# Reshaping a minibinder against a Roseburia DUF5626 protein

The target was a DUF5626 domain-containing protein from Roseburia, and the sequence used may cover just one domain of it.

Target sequence: MKKSGKFITALLLSSALICAAIPSQSLQAQTVTITKEAISDDLYCVTELVETSGSGIQPFSATQAKSGSKTVRYENASGTTLWYVTVHASFTYNGSTSSCTSTNVTAESNSSAWKVTNKSSWKSGNTGYASATGHQYNILGMETNTLSRTVSISCTKNGTLQ

The binder was a helical miniprotein of 89 residues.

Starting sequence: DEEEEEEEVEEFREHLRFLASLSDEEFARHFRKYEAGFSAKNMTLLREAIKQGDKEALLAVFRSMREERKDDPEMQADLRDLIRMAEAA

Predicted structure:
């Protein structure tokens, strides 16, 4: 499909993302960064950073806002998600300073072998935090593992999430 | 370490004693929460092995359960650990 007119016009009339173009181009852009680390032969920790851009062209020197989230999820060797914790945070920044203005936590088990407890979130300076505790049970109902995880997301003075 | 492994095995023994103390209805209710589609034959064998405190019967049923769920990597890992603890108990 040609990007001219028809597609661009439809996106300017909707909230859908478009790469084209031309004047205020991105209404919602996401950047996703993923890393993966082995905890054991059967347990992997995957970290995912999602950044949602809420602005187009900005006046210089203006205070700007954005939101993002970072998820730590635990996967088995097949890549199936067992449980996760996500920090959701909002920030302001202006080129000289930045601040985390709000946080929220989501954390859930996606498997019958895990339970999640002790969910909380907080902020400090330019950083949002969330924590949760995962509890693993075997088929006899015996707790075999307990993992506490704190995940953090920061905003630089220039609006880069990390 | 050897002290941590001894504590794990003692916790396993205590859990087996708890399960052995359950009535048949309580046992079924307990395992409905954790049961992931094991056959009635294997669940009956598990109940009897726990009730009798029969280590070799317990190992045999865990191995039968591994074969029943051979295509489930998470269950394979759980049962491997259970076999290790049962062998040490």
């Amino acid at each position: 499909m040609k990007k001219s007119g028809k597609f661009i016009t439809a996106l300017l009339l909707s909230s859908a993302l478009i790469c084209a173009a031309i004047p205020s181009q991105s209404l919602q852009a996401q950047t996703v960064t993923i890393t993966k680390e082995a905890i054991s032969d059967d347990l992997y920790c995957v970290t995912e950073l999602v950044e949602t851009s809420g602005s187009g062209i900005q006046p210089f020197s203006a205070t700007q806002a954005k939101s993002g989230s970072k998820t730590v999820r635990y996967e088995n060797a097949s890549g199936t998600t067992l449980w996760y914790v996500t920090v959701h945070a909002s920030f302001t920044y202006n080129g000289s300073t930045s601040s985390c203005t709000s946080t929220n936590v989501t954390a859930e088990s996606n498997s019958s072998a895990w339970k999640v407890t002790n969910k909380s979130s907080w902020k400090s300076g330019n950083t949002g935090y969330a924590s949760a505790t995962g509890h693993q049970y075997n088929i006899l109902g015996m707790e075999t593992n307990t993992l506490s995880r704190t995940v953090s997301i920061s905003c630089t003075k220039n609006g880069t999430l990390q | 370490d050897e002290e941590e492994e001894e504590e794990e095995v003692e916790e396993f023994r205590e859990h087996l004693r708890f399960l052995a103390s359950l009535s048949d209805e309580e046992f079924a209710r307990h395992f409905r929460k954790y049961e992931a589609g094991f056959s009635a034959k294997n669940m009956t064998l598990l109940r009897e092995a726990i009730k009798q405190g029969d280590k070799e019967a317990l190992l045999a049923v865990f191995r039968s359960m591994r074969e029943e769920r051979k295509d489930d990597p998470e269950m394979q890992a759980d049962l491997r650990d259970l076999i290790r603890m049962a062998e040490a108990a």

The site on the target included a loop from Asn138 to Glu143, with the greasy side chains of Ile139, Leu140 and Met142. Around it lay strand residues Leu82, Lys115, Tyr137 and Thr144, and further loop residues Asp42, Asn76, Ala77 and Ser78.

All structures and effects on binding described here came from computer prediction, with none measured at the bench. Each mutant was built on the current lead, initially the starting design, and compared with it. Replacements were always in the binder.

## Replacing His15, Phe31, Tyr34 and Glu74

The first mutant combined histidine 15 to asparagine, phenylalanine 31 to methionine, tyrosine 34 to serine and glutamate 74 to tryptophan. The calculation disfavored it and could not place it reliably on the target.

In the starting design, His15 had hydrogen bonded to the backbone of target Leu140, Phe31 had rested against target Ile139 and Leu140, and Tyr34 had covered target Tyr137, Ile139 and Gly141. Glu74 had made only glancing contact. Removing these rings together may have left the loop poorly held.

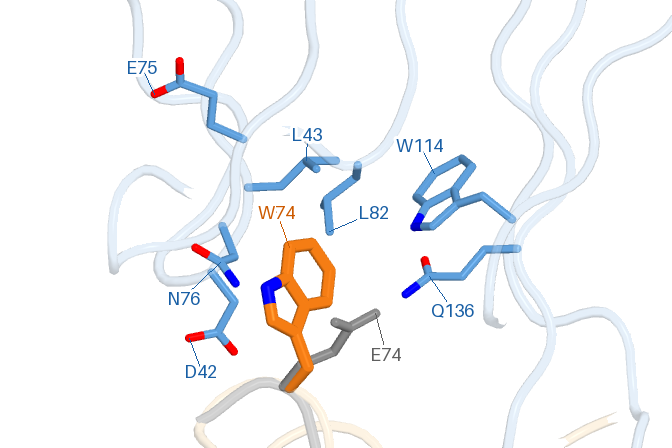
Glutamate 74 to tryptophan, laid onto the earlier pose near target Asn76, Leu82 and Trp114, with the old side chain gray, the new one orange and target residues blue. Dashes in these pictures mark polar contacts in a single prediction; the text follows the consensus of the predictions, so the two can differ.

## Replacing Glu8, Glu35, Ala77 and Asp78

Glutamate 8 to methionine, glutamate 35 to aspartate, alanine 77 to isoleucine and aspartate 78 to serine were together favored by the calculation. This mutant became the current lead.

In the binder's fifth helix, Ile77 settled against target Asp42, which alanine had hardly reached. Ser78 brushed target Asn138 and Ile139, where aspartate had pressed on Asn138. Met8 grazed target Met142 and Thr144, position 35 stayed clear, and Phe31 lost its contact with Ile139. Added bulk at 77 or less charge beside the greasy loop could have helped, but neither was tested alone.

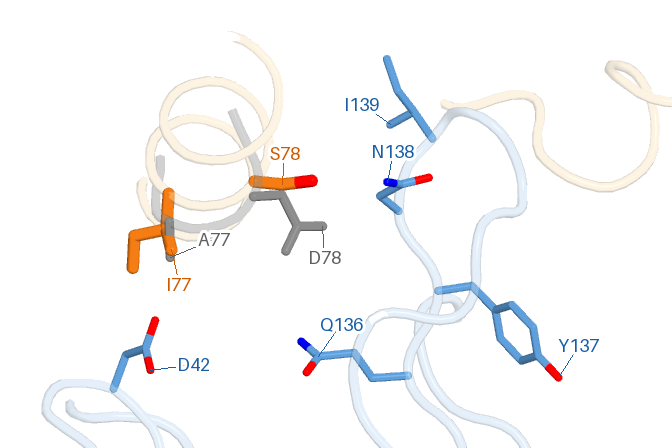
Aspartate 78 to serine and alanine 77 to isoleucine, with target Asp42, Asn138 and Ile139.

## Replacing Glu11, Leu19, Tyr34 and Leu79

Next came glutamate 11 to phenylalanine, leucine 19 to phenylalanine, tyrosine 34 to glutamate and leucine 79 to methionine. This set was strongly disfavored, and no trustworthy complex emerged.

Glu11 and Leu79 had been marginal, whereas Leu19 had met target Leu140 and Tyr34 had lain against target Tyr137 and Gly141. Crowding near Leu140, or a charge in place of the tyrosine ring, might explain the result.

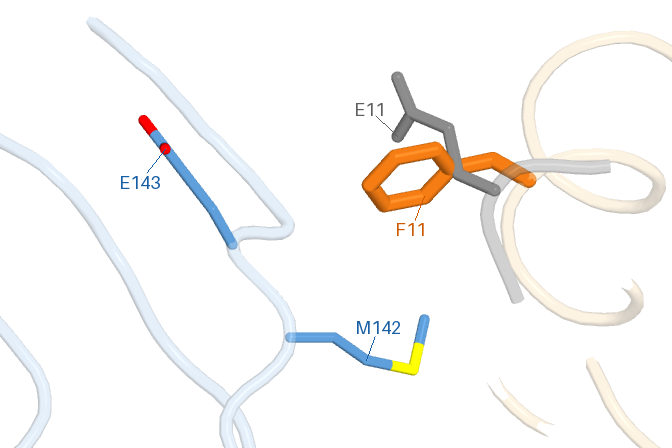
Glutamate 11 to phenylalanine, beside target Met142 and Glu143.

## Replacing Met65

Methionine 65 to alanine left the prediction essentially unchanged, and the current lead stayed.

Alanine in the fourth helix could not reach target Ile139 as methionine had. Binder Phe38 gained contact with target Leu140, while Leu19 lost it and binder Leu82 let go of target Asn138. The methionine's contact therefore seemed dispensable.

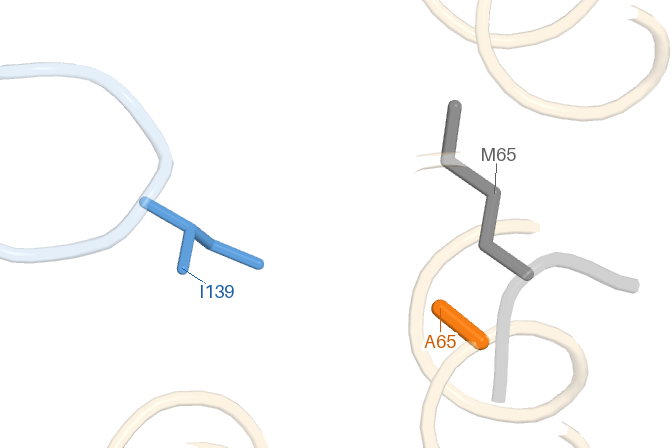
Methionine 65 to alanine, with target Ile139.

## Replacing Pro73

The calculation favored proline 73 to leucine, which was carried into the current lead.

Proline, early in the fifth helix, had made no lasting contact. Leucine leaned against target Asn76, and neighboring binder Glu74 gained a hydrogen bond to that same asparagine. This lone replacement earned the credit, probably by extending the interface to another target loop, although releasing proline's backbone constraint may also have mattered.

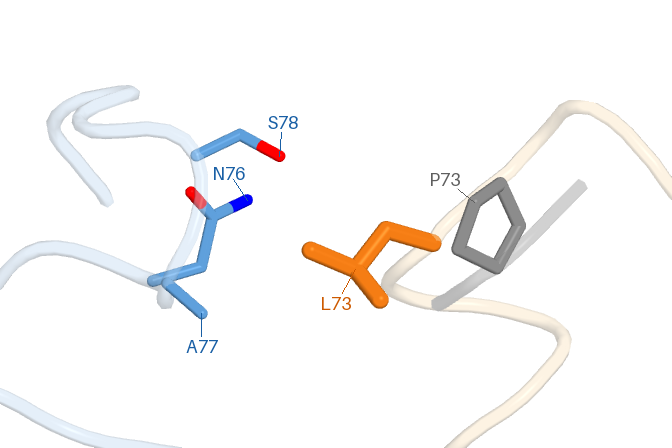
Proline 73 to leucine, next to target Asn76, Ala77 and Ser78.

## Replacing Phe31, Glu74, Met75 and Arg80

A mutant with phenylalanine 31 to valine, glutamate 74 to tyrosine, methionine 75 to tryptophan and arginine 80 to serine was disfavored.

The binder shifted on the target. Tyr74 traded target Asn76 and Leu82 for Ala113, Gln136 and a hydrogen bond to the backbone of Tyr137, while Trp75 spread over target Asn138 and Ile139. However, Val31 did not keep phenylalanine's hold on target Leu140, Ser80 gave up the salt bridge to target Asp42, and Leu73 left Asn76. The new contacts apparently did not repay these losses.

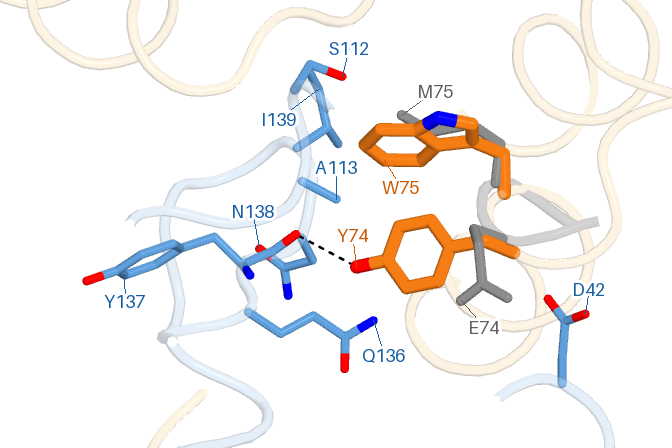
Glutamate 74 to tyrosine and methionine 75 to tryptophan near target Ala113 and Gln136 to Ile139, with the old binder laid onto the new pose.

## Replacing Met8, Phe38, Leu73 and Arg80

Methionine 8 to tyrosine, phenylalanine 38 to tyrosine, leucine 73 to tyrosine and arginine 80 to asparagine were heavily disfavored as a group.

Tyr8 and Tyr38 kept their predecessors' contacts with target Met142 and Ile139, respectively. Tyr73 still met target Asn76, reached Ala77 and hydrogen bonded to Asp42. Asn80, short and neutral, lost the salt bridge to Asp42, and Met75 left Ile139 as Phe31 returned to it. The missing charge pair was a plausible cost, but the contacts did not clearly explain so large a drop.

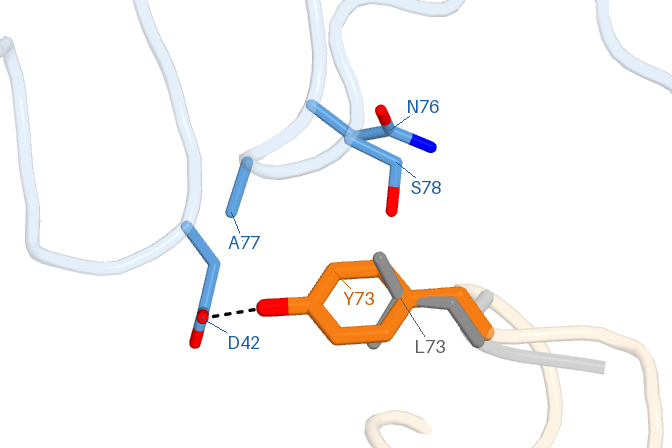
Leucine 73 to tyrosine, with target Asp42, Asn76 and Ala77.

## Replacing Glu11, Tyr34, Leu73 and Leu82

This mutant carried glutamate 11 to glutamine, tyrosine 34 to phenylalanine, leucine 73 to methionine and leucine 82 to phenylalanine. The calculation strongly disfavored it, leaving its position on the target uncertain.

The first three were chemically modest swaps at residues touching target Met142, Tyr137 and Asn76, respectively. Binder Leu82 had nestled against target Asn138, Ile139 and Leu140, where a rigid ring might have fitted badly.

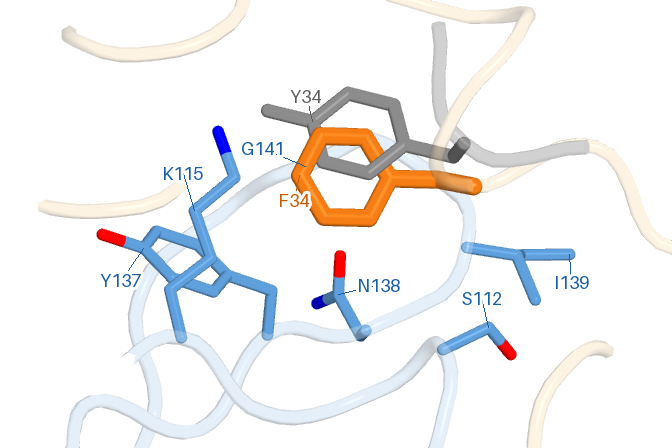
Tyrosine 34 to phenylalanine, near target Lys115, Tyr137 and Gly141.

## Replacing Glu4, Phe31, Phe62 and Leu82

Glutamate 4 to aspartate, phenylalanine 31 to histidine, phenylalanine 62 to isoleucine and leucine 82 to arginine produced a sharply disfavored mutant with no dependable docking.

Glu4 had been away from the interface, but the other three had all surrounded target Leu140. Bringing a charge and a polar ring into that oily pocket, while reshaping its wall, probably spoiled it.

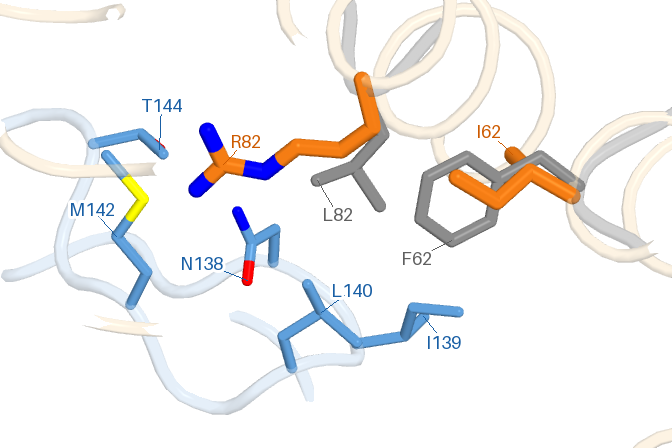
Leucine 82 to arginine and phenylalanine 62 to isoleucine, laid onto the earlier pose around target Ile139, Leu140 and Met142.

## Replacing Glu4

The calculation was indifferent to glutamate 4 to glutamine, so the replacement was not kept. Neither side chain, near the start of the first helix, made sustained contact with the target, which likely explained why the charge mattered so little.

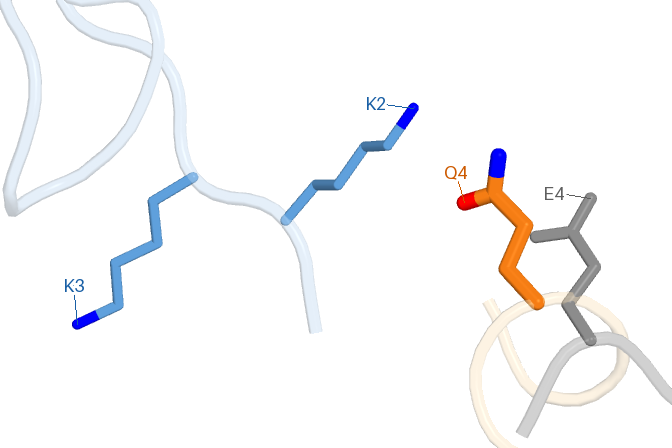
Glutamate 4 to glutamine, with target Lys2 and Lys3.

## Replacing Met8, His15, Tyr34 and Leu73

With methionine 8 to glutamate, histidine 15 to threonine, tyrosine 34 to leucine and leucine 73 to methionine, the design was disfavored.

Thr15 kept target Met142 but lost histidine's packing and backbone hydrogen bond with Leu140. Leu34 retained target Gly141 without Tyr137, and Glu8 only skimmed Met142. Met73 added target Ala77 and Phe12 picked up Leu140, but these gains seemingly could not offset a looser grip on the loop.

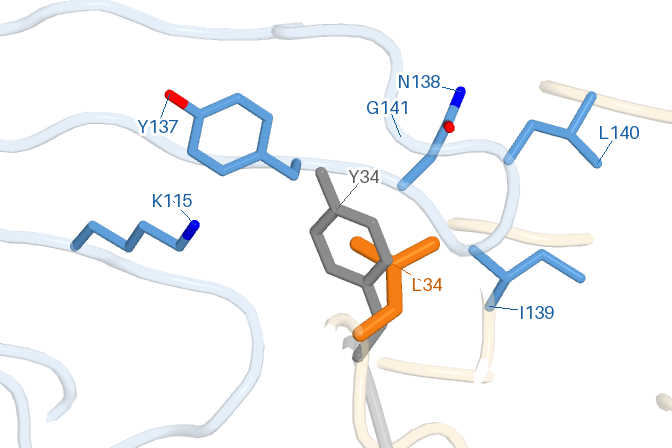
Tyrosine 34 to leucine, beside target Tyr137 and Gly141.

## Replacing His15, Phe38, Phe62 and Leu82

Histidine 15 to phenylalanine, phenylalanine 38 to methionine, phenylalanine 62 to tyrosine and leucine 82 to methionine came out disfavored by the calculation.

Phe15 lay along target Leu140, Gly141 and Met142, but its ring had no nitrogen to donate histidine's hydrogen bond. Met38 and Tyr62 largely withdrew from target Ile139 and Leu140, respectively. Met82 preserved leucine's contacts, and binder Ala36 gained Ile139. The lost bond and the thinner packing were both possible causes.

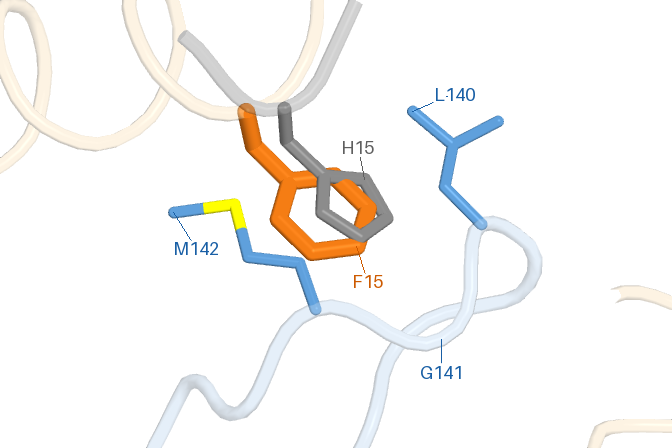
Histidine 15 to phenylalanine, along target Leu140, Gly141 and Met142.

## Replacing Leu79

Leucine 79 to tyrosine was neither favored nor disfavored, and leucine stayed. The ring took over leucine's contact with target Ile139, while binder Met65 lost its own. This part of the fifth helix appeared to have room for a larger side chain without profiting from it.

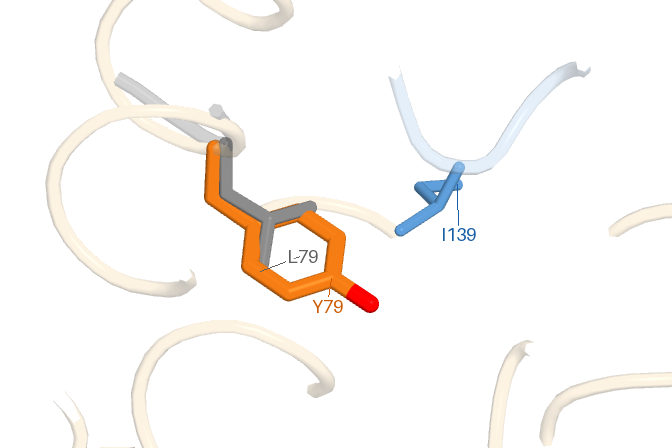
Leucine 79 to tyrosine, with target Ile139.

## Replacing Glu4, Glu5, Leu73 and Glu74

The combination of glutamate 4 to isoleucine, glutamate 5 to leucine, leucine 73 to alanine and glutamate 74 to arginine was strongly disfavored.

Positions 4 and 5 remained off the interface. Ala73 and Arg74 both abandoned target Asn76, with Arg74 instead forming a salt bridge and a backbone hydrogen bond to target Asp42. Binder Arg80 lost its own bridge to Asp42, and Leu79 left target Ile139. The new arginine seemed merely to displace an existing partner while the Asn76 contacts were sacrificed.

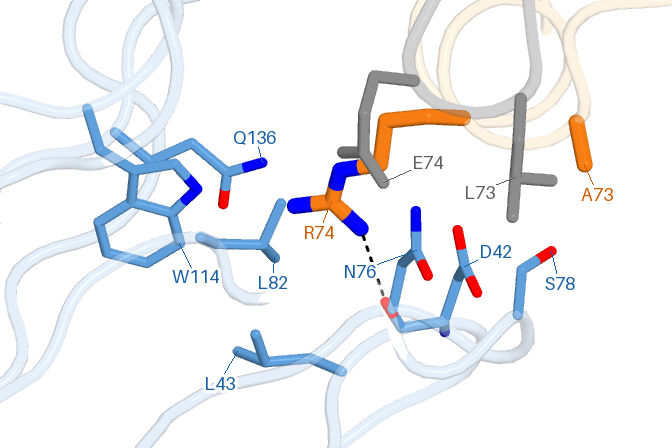
Glutamate 74 to arginine and leucine 73 to alanine, near target Asp42, Asn76 and Leu82.

## Replacing Leu82

Leucine 82 to phenylalanine, on its own, was heavily disfavored by the calculation.

Phenylalanine still touched target Asn138, Ile139 and Leu140, but binder Leu46 and Phe62 lost Leu140, and Met65 lost Ile139. The bulkier ring probably kept the loop from seating deeply against the third and fourth helices. This replacement could also have accounted for the earlier decline in the mutant that contained it.

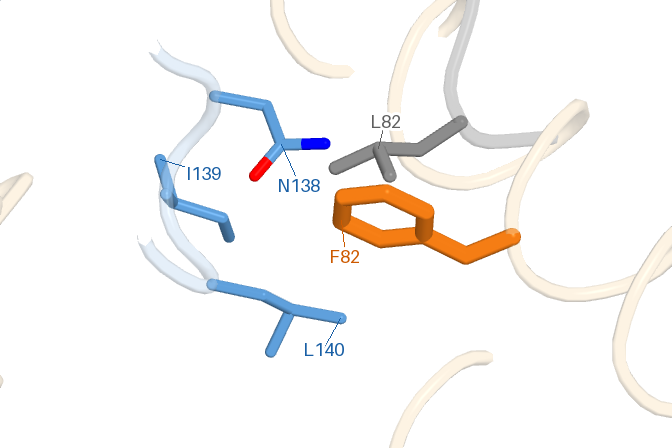
Leucine 82 to phenylalanine, against target Asn138, Ile139 and Leu140.

## Replacing Glu11, Lys51, Met75 and Met85

Glutamate 11 to lysine, lysine 51 to valine, methionine 75 to leucine and methionine 85 to leucine were jointly favored, and all four entered the current lead.

Lys11 kept the contact with target Met142 and added a hydrogen bond to the backbone of target Glu143. A positive charge should also suit that acidic neighbor. Val51, like the lysine before it, made no contact, while Leu75 and Leu85 touched target Ile139 and Met142 more lightly than the methionines had. Lys11 was the most visible explanation, though its effect was not isolated.

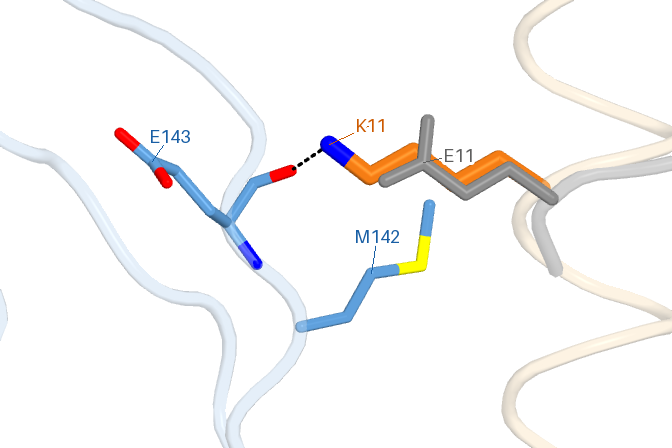
Glutamate 11 to lysine, beside target Met142 and Glu143.

## Replacing Leu19, Glu74, Ile77 and Leu82

The calculation strongly disfavored leucine 19 to isoleucine, glutamate 74 to valine, isoleucine 77 to lysine and leucine 82 to tyrosine, and found no convincing arrangement for the complex.

Leu19 had met target Leu140, Ile77 had met target Asp42, and Glu74 had formed a hydrogen bond to target Asn76 that a valine side chain could not supply. Given the phenylalanine result, another ring at binder position 82 was a likely contributor.

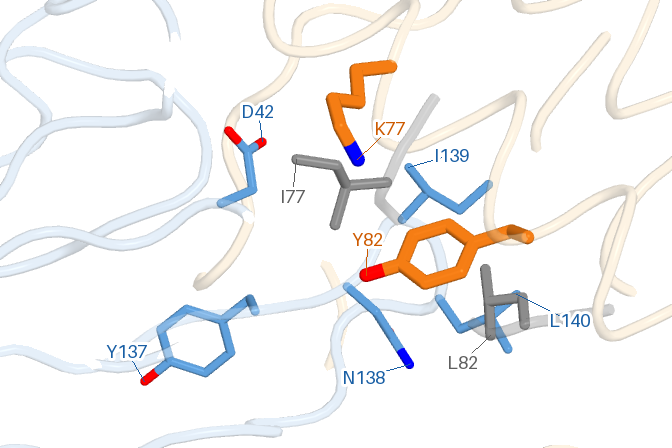
Leucine 82 to tyrosine and isoleucine 77 to lysine, with target Asp42 and Asn138 to Leu140.

## Replacing Phe12, Phe38, Leu73 and Arg80

Phenylalanine 12 to tyrosine, phenylalanine 38 to glutamine, leucine 73 to lysine and arginine 80 to alanine gave a disfavored mutant.

Tyr12 stayed against target Met142, and Lys11 gained packing with target Glu143. However, Gln38, Lys73 and Ala80 lost touch with target Ile139, Asn76 and Asp42, respectively. Binder Glu74 also left target Leu82, and binder Ser78 lost a hydrogen bond to the Ile139 backbone. These scattered losses probably added up.

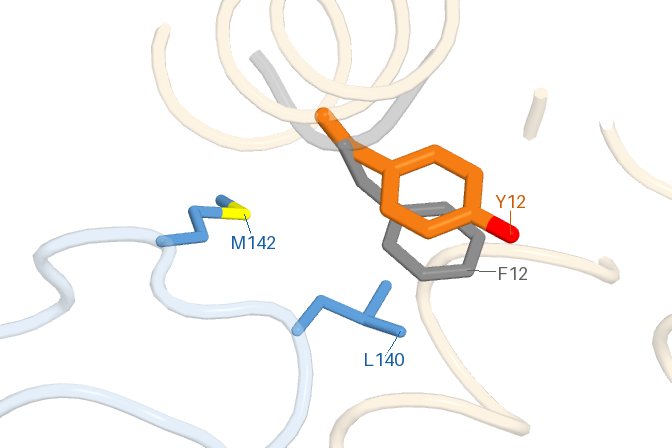
Phenylalanine 12 to tyrosine, near target Leu140 and Met142.

## What this target wanted from a binder

The best design was the mutant that introduced Lys11, Val51, Leu75 and Leu85, on top of the earlier Met8, Asp35, Ile77, Ser78 and Leu73. The calculation favored it greatly over the start and modelled its interface with confidence.

Final sequence: DEEEEEEMVEKFREHLRFLASLSDEEFARHFRKYDAGFSAKNMTLLREAIVQGDKEALLAVFRSMREERKDDLELQISLRDLIRLAEAA

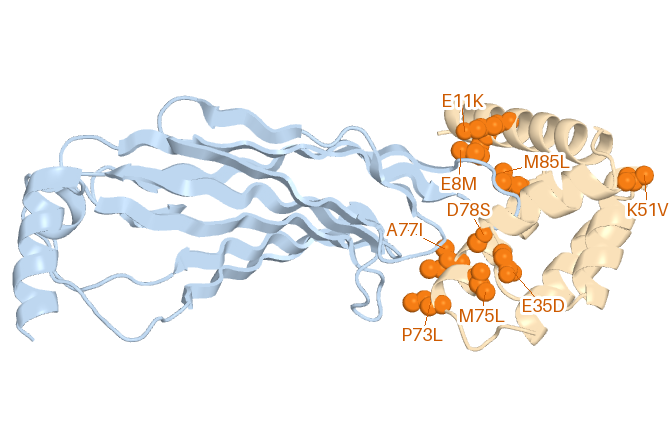
The final complex, with the target pale blue, the binder pale orange and side chains that differ from the start as orange spheres.

The predictions favored a snug, oily pocket for target Leu140, lined by binder Leu19, Phe31, Leu46, Phe62 and Leu82. Binder Phe38 and Leu79 covered target Ile139, Met8 and Phe12 covered Met142, and the Tyr34 ring lay against Tyr137 and Gly141. Polar side chains engaged the loop's backbone: binder His15 and His30 at Leu140, Ser78 at Ile139 and Lys11 at Glu143. Beyond that loop, the favored design set Leu73 and Glu74 against target Asn76, and Ile77 and a positively charged Arg80 against target Asp42.

The firmest predicted lessons came from single replacements at binder positions: leucine beat proline at 73, phenylalanine was much worse than leucine at 82, and positions 4, 65 and 79 tolerated the swaps tried. Combined mutants suggested, less certainly, avoiding charge in the Leu140 pocket and keeping the His15 hydrogen bond, the Tyr34 ring and the Arg80 salt bridge.